The target is an acyl-CoA thioesterase from Actinomycetota.

Target sequence: MRVAWVDTDAGGRIHFTAAFRWAEAAETALRRRLGLLEGWADYPRRRVEAEYRAVLRFEDELTVRIRPERVGRTSITWAWEVLRGEELCVDGRHTVVHVDQEGRPAPLPDRVREGLG

Starting minibinder sequence: STYRIIMEFDFSGDPVELNLTMYNENGPASVDEQIEAVENEVEFETDPEERGAFERKLAELRAERAAQ

This is the structural model for those sequences.
Amino acid sequence: MRVAWVDTDAGGRIHFTAAFRWAEAAETALRRRLGLLEGWADYPRRRVEAEYRAVLRFEDELTVRIRPERVGRTSITWAWEVLRGEELCVDGRHTVVHVDQEGRPAPLPDRVREGLG
Amino acid sequence: STYRIIMEFDFSGDPVELNLTMYNENGPASVDEQIEAVENEVEFETDPEERGAFERKLAELRAERAAQ
Repeated sequence: MRVAWVDTDAGGRIHFTAAFRWAEAAETALRRRLGLLEGWADYPRRRVEAEYRAVLRFEDELTVRIRPERVGRTSITWAWEVLRGEELCVDGRHTVVHVDQEGRPAPLPDRVREGLG
Repeated sequence: STYRIIMEFDFSGDPVELNLTMYNENGPASVDEQIEAVENEVEFETDPEERGAFERKLAELRAERAAQ
């Protein structure tokens, strides 16, 4: 992918949290590819963390890598990296918690747990 | 320069609250840096509950800046 102007400030440097949107898009693409998108709205984020190691700018060509780092009973921790060529520019994690109709943590559906494991 | 950002969504209350921790290479990030990050999230967040948490955090940070 390439850094779009909407993801940058007036000087062409990325907004701090643009990488979070890229990581969410990569997670969605992976889950779609695996046939695991049912109930995706039932996975609110609990925690997001990232380390920004190098400046990214408008028109930079990026690769986003994502993997399920931990699949727990009710939660999934996704680890992701944003690369420019071979350079690691941003790395981070986000943890989502599966919830029931009342918003309480609930066990991951078997399809999801087995499909990501 | 490098930044580390941690966002935690606290569901124990109503409404959901955001806990933001942000560092640069010199220590805690300035309130202006925190405002920039949260403004961007408000702009792009589509989940009303999460966007509300960002908006409330933004108001808090702006009040903090005004008190400086």

None of these binders has been made or tested, and all structures and binding effects are computed predictions.

Please excuse the basic question, but what do Y3V and I5F together do to affinity for the target?

Prediction: They reduce it sharply. In the binder's first strand, Tyr3 and Ile5 both rest against the target's Phe16 and Tyr52, and Ile5 also reaches Phe20. The variant has no reliably modelled binding position. Shrinking one side chain while enlarging the other may spoil their shared fit, though neither substitution can be blamed alone. The starting design remains the parent sequence, the best so far, on which the next variant is built.

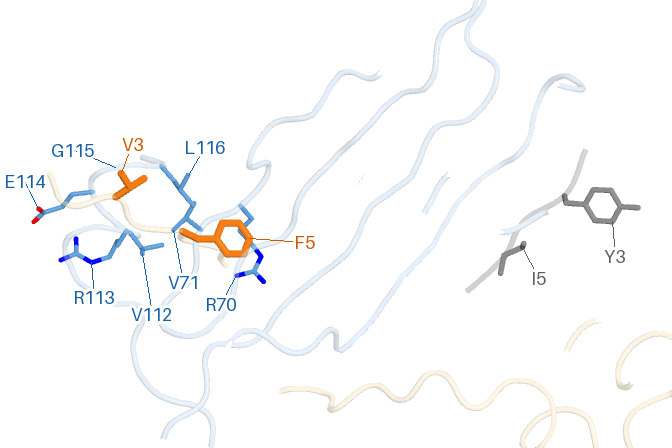
I5F and Y3V, overlaid on the parent's pose, with old side chains gray, new ones orange and target residues, including Arg70, Val71 and Arg113, blue. Only one of the repeated predictions is pictured each time, with dashes for its possible hydrogen bonds; the discussion ignores those that don't recur across predictions.

Is F9E harmful or helpful to the complex with the target?

Prediction: Very harmful. The binder's Phe9, in the first strand, lies against the target's Arg45 and Arg46 and shares a backbone hydrogen bond with Arg46. Glutamate might seem a natural partner for arginines, yet no convincing complex emerges. The position probably needs a broad ring to cover their side chains more than it needs an opposite charge. Phe9 stays.

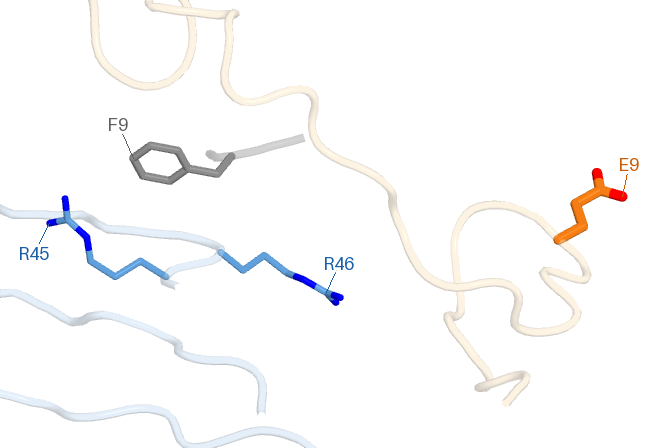
F9E, overlaid on the parent's pose, with target residues Arg45 and Arg46.

How would you describe the impact of A37F on binding?

Prediction: Positive, most likely. Ala37, in the binder's first helix, touches only the target's Phe16, whereas phenylalanine extends to Thr17 and Phe20 as well. The ring plausibly fills space beside this aromatic patch. Elsewhere, binder Arg4 loses its salt bridge to target Glu49, and binder Glu36 no longer sits near the like-charged target Asp9. A37F joins the parent sequence.

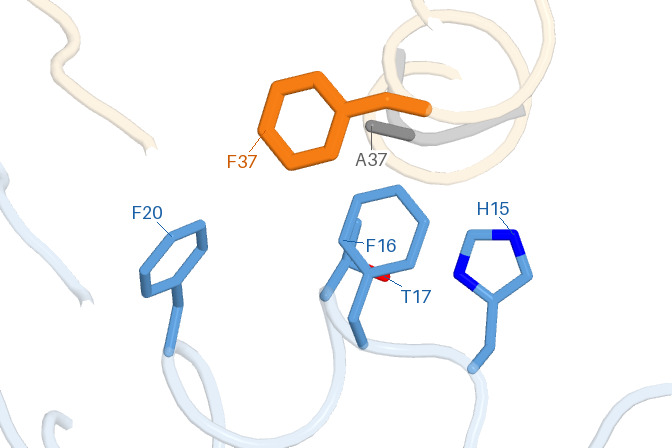
A37F with target residues His15, Phe16, Thr17 and Phe20.

What do F37Q and E45D together do to affinity for the target?

Prediction: They reduce it greatly. F37Q removes the binder ring that covers the target's Phe16, Thr17 and Phe20. E45D keeps a negative charge in a binder loop but shortens the side chain that forms a salt bridge with target Arg45. Lost nonpolar contact, shorter reach or both could be responsible, and the variant's placement is too uncertain to inspect. Neither substitution is kept.

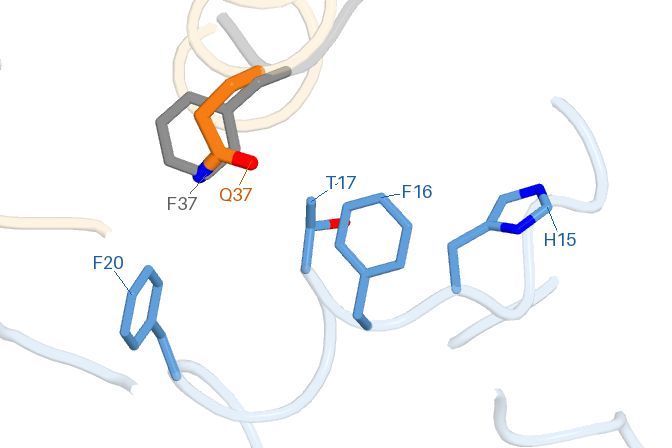
F37Q with target residues His15, Phe16, Thr17 and Phe20.

Is T2Y harmful or helpful to the complex?

Prediction: Helpful. Thr2, at the start of the binder's first strand, contacts the target's Tyr52 and Arg53. Tyrosine keeps those partners, adds Phe16, Ala54 and Val55, and forms a backbone hydrogen bond with Tyr52. The neighbouring binder Ser1 now hydrogen-bonds to target Glu51 and lies against Glu51 and Arg53. The larger side chain seems to settle this end of the strand onto the target, and T2Y is carried forward.

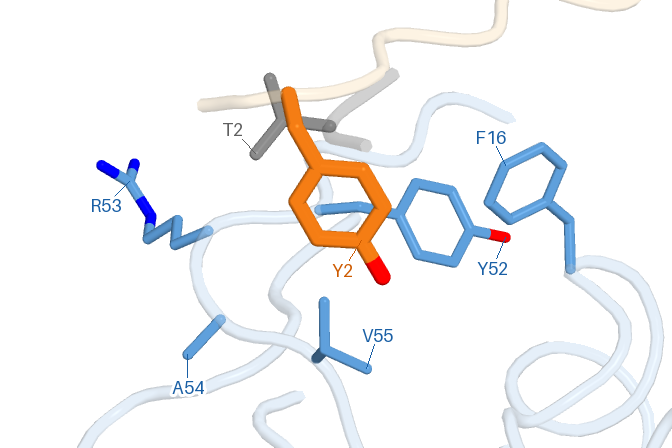
T2Y with target residues Phe16, Tyr52, Arg53, Ala54 and Val55.

How would you describe the impact of Y3R on binding?

Prediction: Strongly negative, most likely. The binder's Tyr3 sits against the rings of target Phe16 and Tyr52 while its backbone pairs with Tyr52. With arginine there, the binder cannot be placed with any certainty. A flexible, charged side chain is presumably a poor replacement for a ring in such aromatic surroundings. The parent sequence keeps Tyr3.

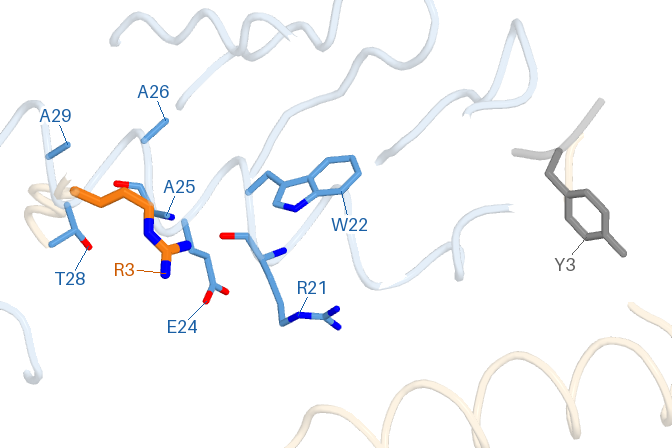
Y3R, overlaid on the parent's pose, with target residues including Arg21, Trp22, Glu24 and Ala25.

What does I5T do to affinity for the target?

Prediction: Reduces it severely. In the parent sequence, Ile5 contacts the target's Phe16 and Tyr52, and its backbone bonds to Ala50. Threonine is similarly branched and generally suits strands, but it is smaller and carries a hydroxyl. The variant yields no dependable model of the complex, which suggests that nonpolar bulk matters here. I5T is set aside.

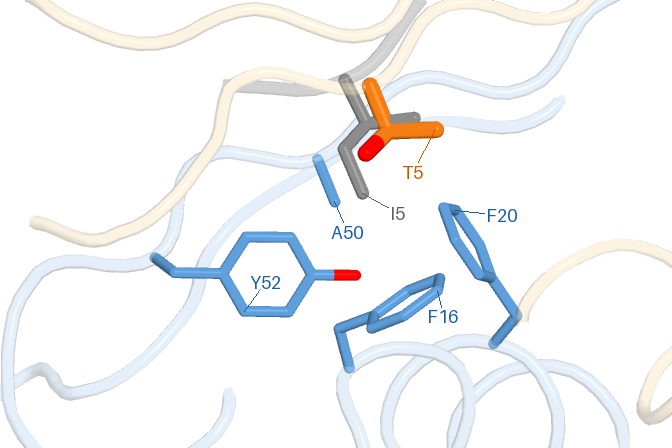
I5T with target residues Phe16, Phe20, Ala50 and Tyr52.

Is I5W harmful or helpful to the complex with the target?

Prediction: Very harmful. Tryptophan keeps the backbone bond to target Ala50, touches Thr17, Phe20, Val48, Glu49, Ala50 and Tyr52, and trades isoleucine's packing against Phe16 for a hydrogen bond to that residue's backbone. The binder's Tyr2 and Arg4 gain contact with target Glu51, while binder Ser1 loses its hold on Glu51 and Arg53.

The added contacts do not explain so large a setback. One possibility is that the ring is too big to fit without disturbing the strand. Ile5 stays.

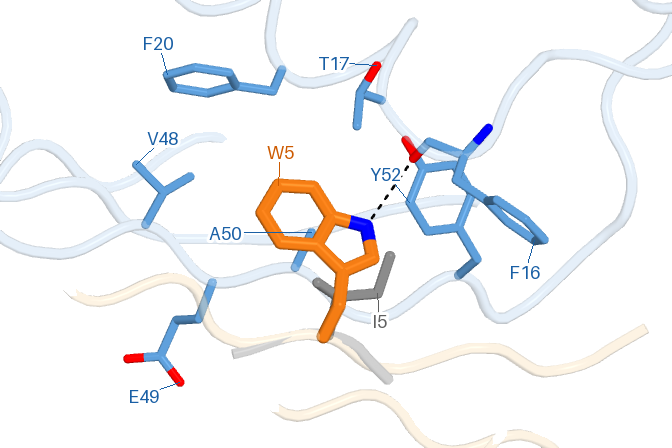
I5W with target residues including Phe16, Thr17, Phe20, Val48 and Tyr52.

How would you describe the impact of Y2R on binding?

Prediction: Negative, most likely. Arginine gains a salt bridge with target Glu51 but also lies against the positively charged Arg53. Tyrosine's contacts with target Phe16, Tyr52, Ala54 and Val55 disappear, along with its backbone hydrogen bond and the contacts of binder Ser1. The salt bridge apparently cannot offset these losses and the likely repulsion. The parent sequence retains Tyr2.

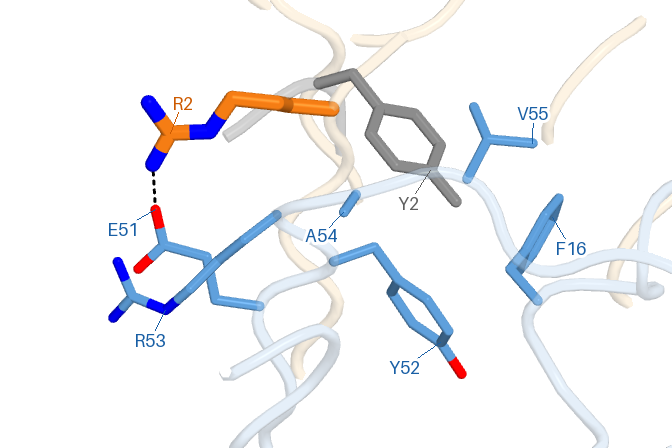
Y2R with target residues including Glu51, Tyr52, Arg53 and Val55.

Forgive a simple question, but what do F9Q and F54Q together do to affinity?

Prediction: They reduce it steeply. The binder loses both the Phe9 ring, which covers target Arg45 and Arg46, and the Phe54 ring in its second helix, which only grazes Arg45. No trustworthy bound arrangement results. The F9E variant makes position 9 a reasonable suspect, but Phe54 might support the binder's own fold, and the effects cannot be separated. Both phenylalanines stay.

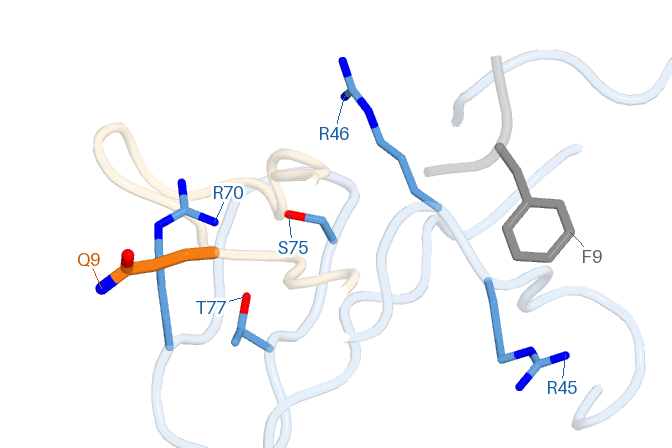
F9Q, overlaid on the parent's pose, with target residues Arg45, Arg46, Arg70, Ser75 and Thr77.

Is the combination of E41S and E50Y harmful or helpful to the complex?

Prediction: Helpful. In the binder's first helix, Glu41 lies against target Thr17 and Phe20, whereas serine just brushes Thr17. In the second helix, Glu50 gives up a salt bridge with target Arg45, but the replacing tyrosine still rests on that arginine and hydrogen-bonds to its backbone. The gain could come from removing a charge beside the aromatic patch, from the new hold on Arg45, or from both. The two substitutions enter the parent sequence together.

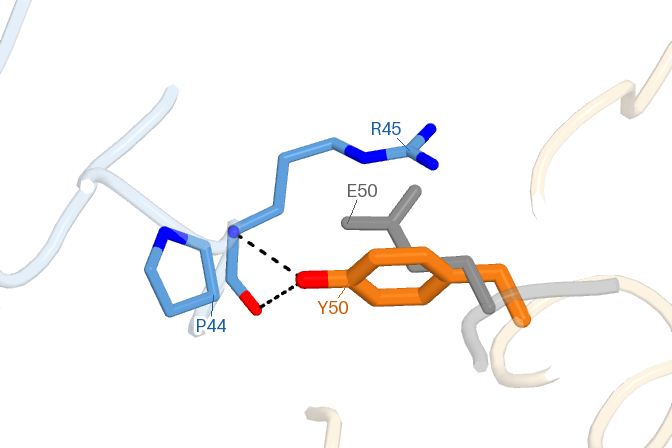
E50Y with target residues Pro44 and Arg45.

How would you describe the impact of F44H on binding?

Prediction: Negligible, most likely. Phe44, at the end of the binder's first helix, contacts the target's His15 and Arg21. Histidine keeps only the Arg21 contact, so a smaller, more polar ring seems adequate and the touch on His15 may contribute little. With no clear gain, the parent sequence keeps Phe44.

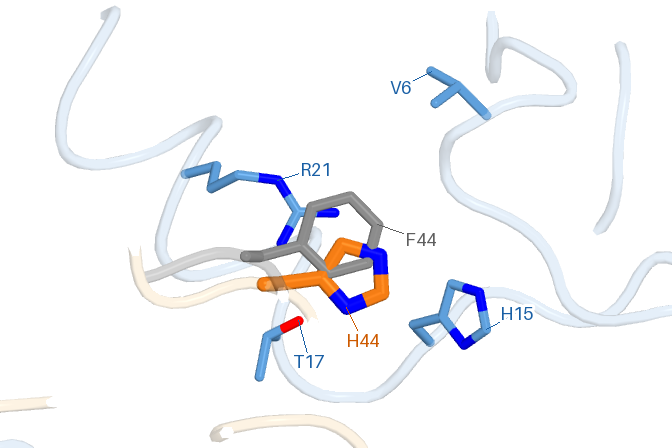
F44H with target residues Val6, His15, Thr17 and Arg21.

What do Y3N and N40Y together do to affinity for the target?

Prediction: They reduce it. The binder's Asn3 preserves the backbone bond to target Tyr52 but loses the side-chain packing against Phe16 and Tyr52, and binder Met22 also parts from Phe16. In the binder's first helix, Tyr40 still touches target His15 but lacks asparagine's hydrogen bonds to His15 and Thr17. Either loss could account for the decline, and neither substitution is kept.

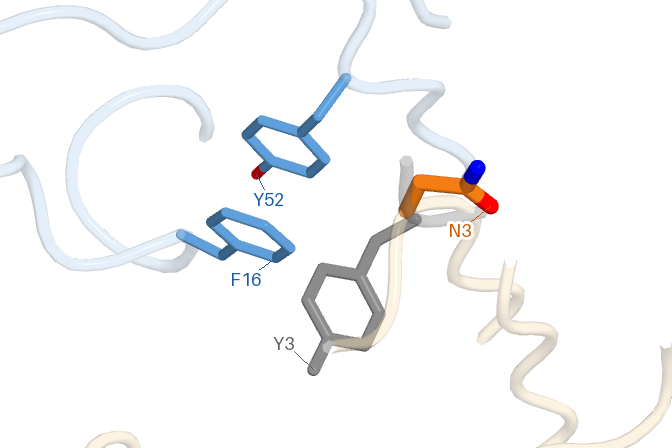
Y3N with target residues Phe16 and Tyr52.

Is Y2T harmful or helpful to the complex with the target?

Prediction: Harmful. In the current parent sequence, Tyr2 spans the target's Tyr52, Arg53, Ala54 and Val55 and pairs with the Tyr52 backbone. Restoring the original threonine leaves only the Arg53 contact, and binder Ser1 loses its hydrogen bond to target Glu51. This mirrors T2Y and supports the idea that the ring secures the end of the strand. Tyr2 stays.

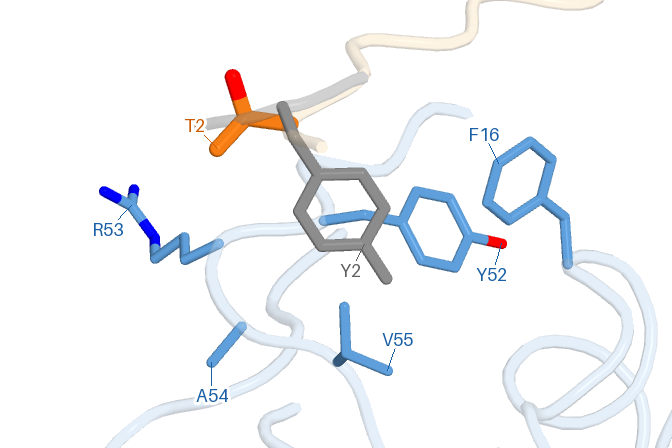
Y2T with target residues Phe16, Tyr52, Arg53, Ala54 and Val55.

How would you describe the impact of N40D on binding?

Prediction: Positive, most likely. The binder's Asp40 keeps asparagine's packing and hydrogen bonds with target His15 and Thr17, and adds hydrogen bonds to the backbone of Phe16 and Thr17. Binder Glu36 also comes to rest against Phe16. Backbone NH groups at the start of a helix are good partners for a carboxylate, which may be why a charge helps beside this target helix. N40D is carried forward.

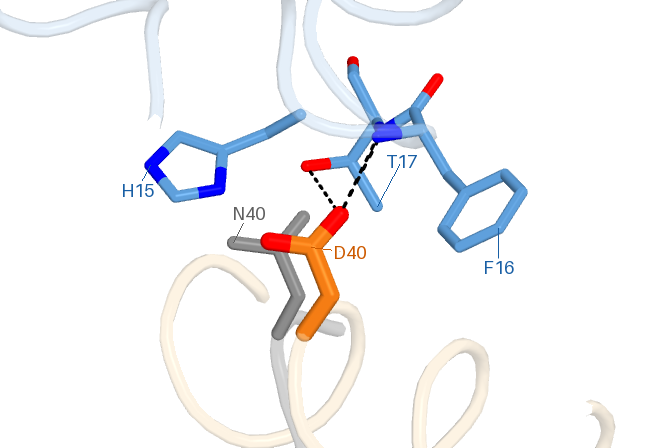
N40D with target residues His15, Phe16 and Thr17.

What does F9W do to affinity for the target?

Prediction: Leaves it about the same. The binder's Phe9 now contacts just Arg46 on the target. Tryptophan keeps the backbone bond there and spreads across Arg45, Arg46, Arg47 and Val48. The wider contact brings no clear benefit, perhaps because phenylalanine already supplies enough aromatic surface. The parent sequence is unchanged.

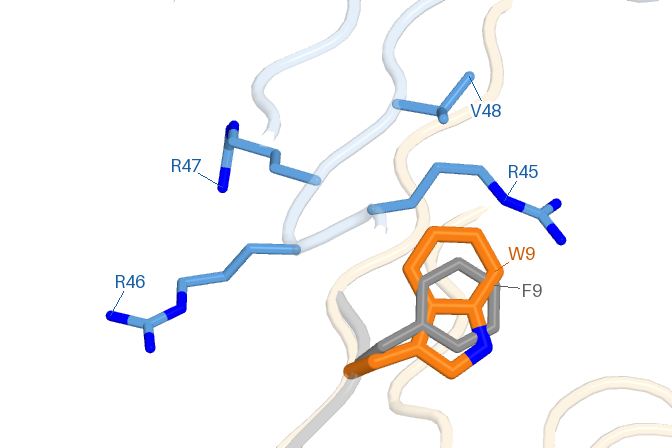
F9W with target residues Arg45, Arg46, Arg47 and Val48.

Which design comes out best overall?

Prediction: The one carrying T2Y, A37F, N40D, E41S and E50Y. It is expected to bind far better than the starting design, and its interface is modelled with confidence.

Final sequence: SYYRIIMEFDFSGDPVELNLTMYNENGPASVDEQIEFVEDSVEFETDPEYRGAFERKLAELRAERAAQ

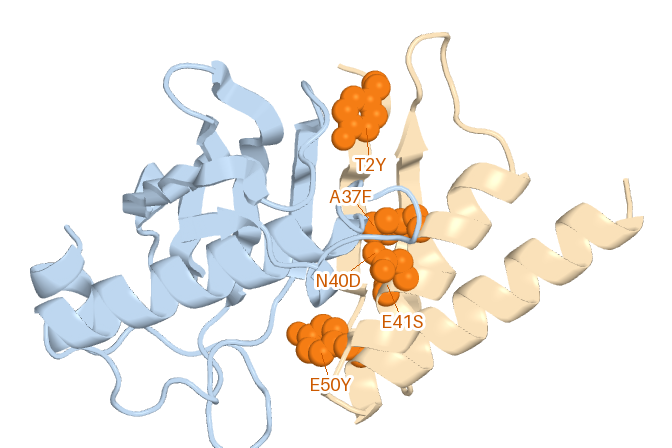
The whole final complex, with the target pale blue, the binder pale orange and the side chains that differ from the start as orange spheres.

What does this target want from a binder?

The predictions favor a binder strand whose backbone, at positions 2, 3, 5, 7 and 9, pairs with the target's strand from Arg46 to Tyr52. Along the binder strand, they favor tyrosine at 2 and 3, a medium-sized nonpolar isoleucine at 5, and an aromatic ring at 9, either phenylalanine or tryptophan. Binder Met7 against target Phe20 and Val48, and binder Glu8 bridging to target Arg47, are also part of the modelled interface, though no variant probes them.

In the binder's first helix, the predictions favor phenylalanine at 37 against target Phe16 and Phe20, and aspartate at 40 to hydrogen-bond with target His15, Phe16 and Thr17. Position 44 accepts phenylalanine or histidine. Binder Ser41 and Tyr50 are favored as a pair, with Tyr50 joining binder Glu45 at target Arg45.

The predictions argue against trading the rings at binder positions 2, 3 and 9 for charged or small polar side chains, even where an opposite charge lies nearby, and against making position 5 polar or bulky. Extra contacts alone are a poor guide, since tryptophan touches more of the target at both 5 and 9 and improves predicted binding at neither.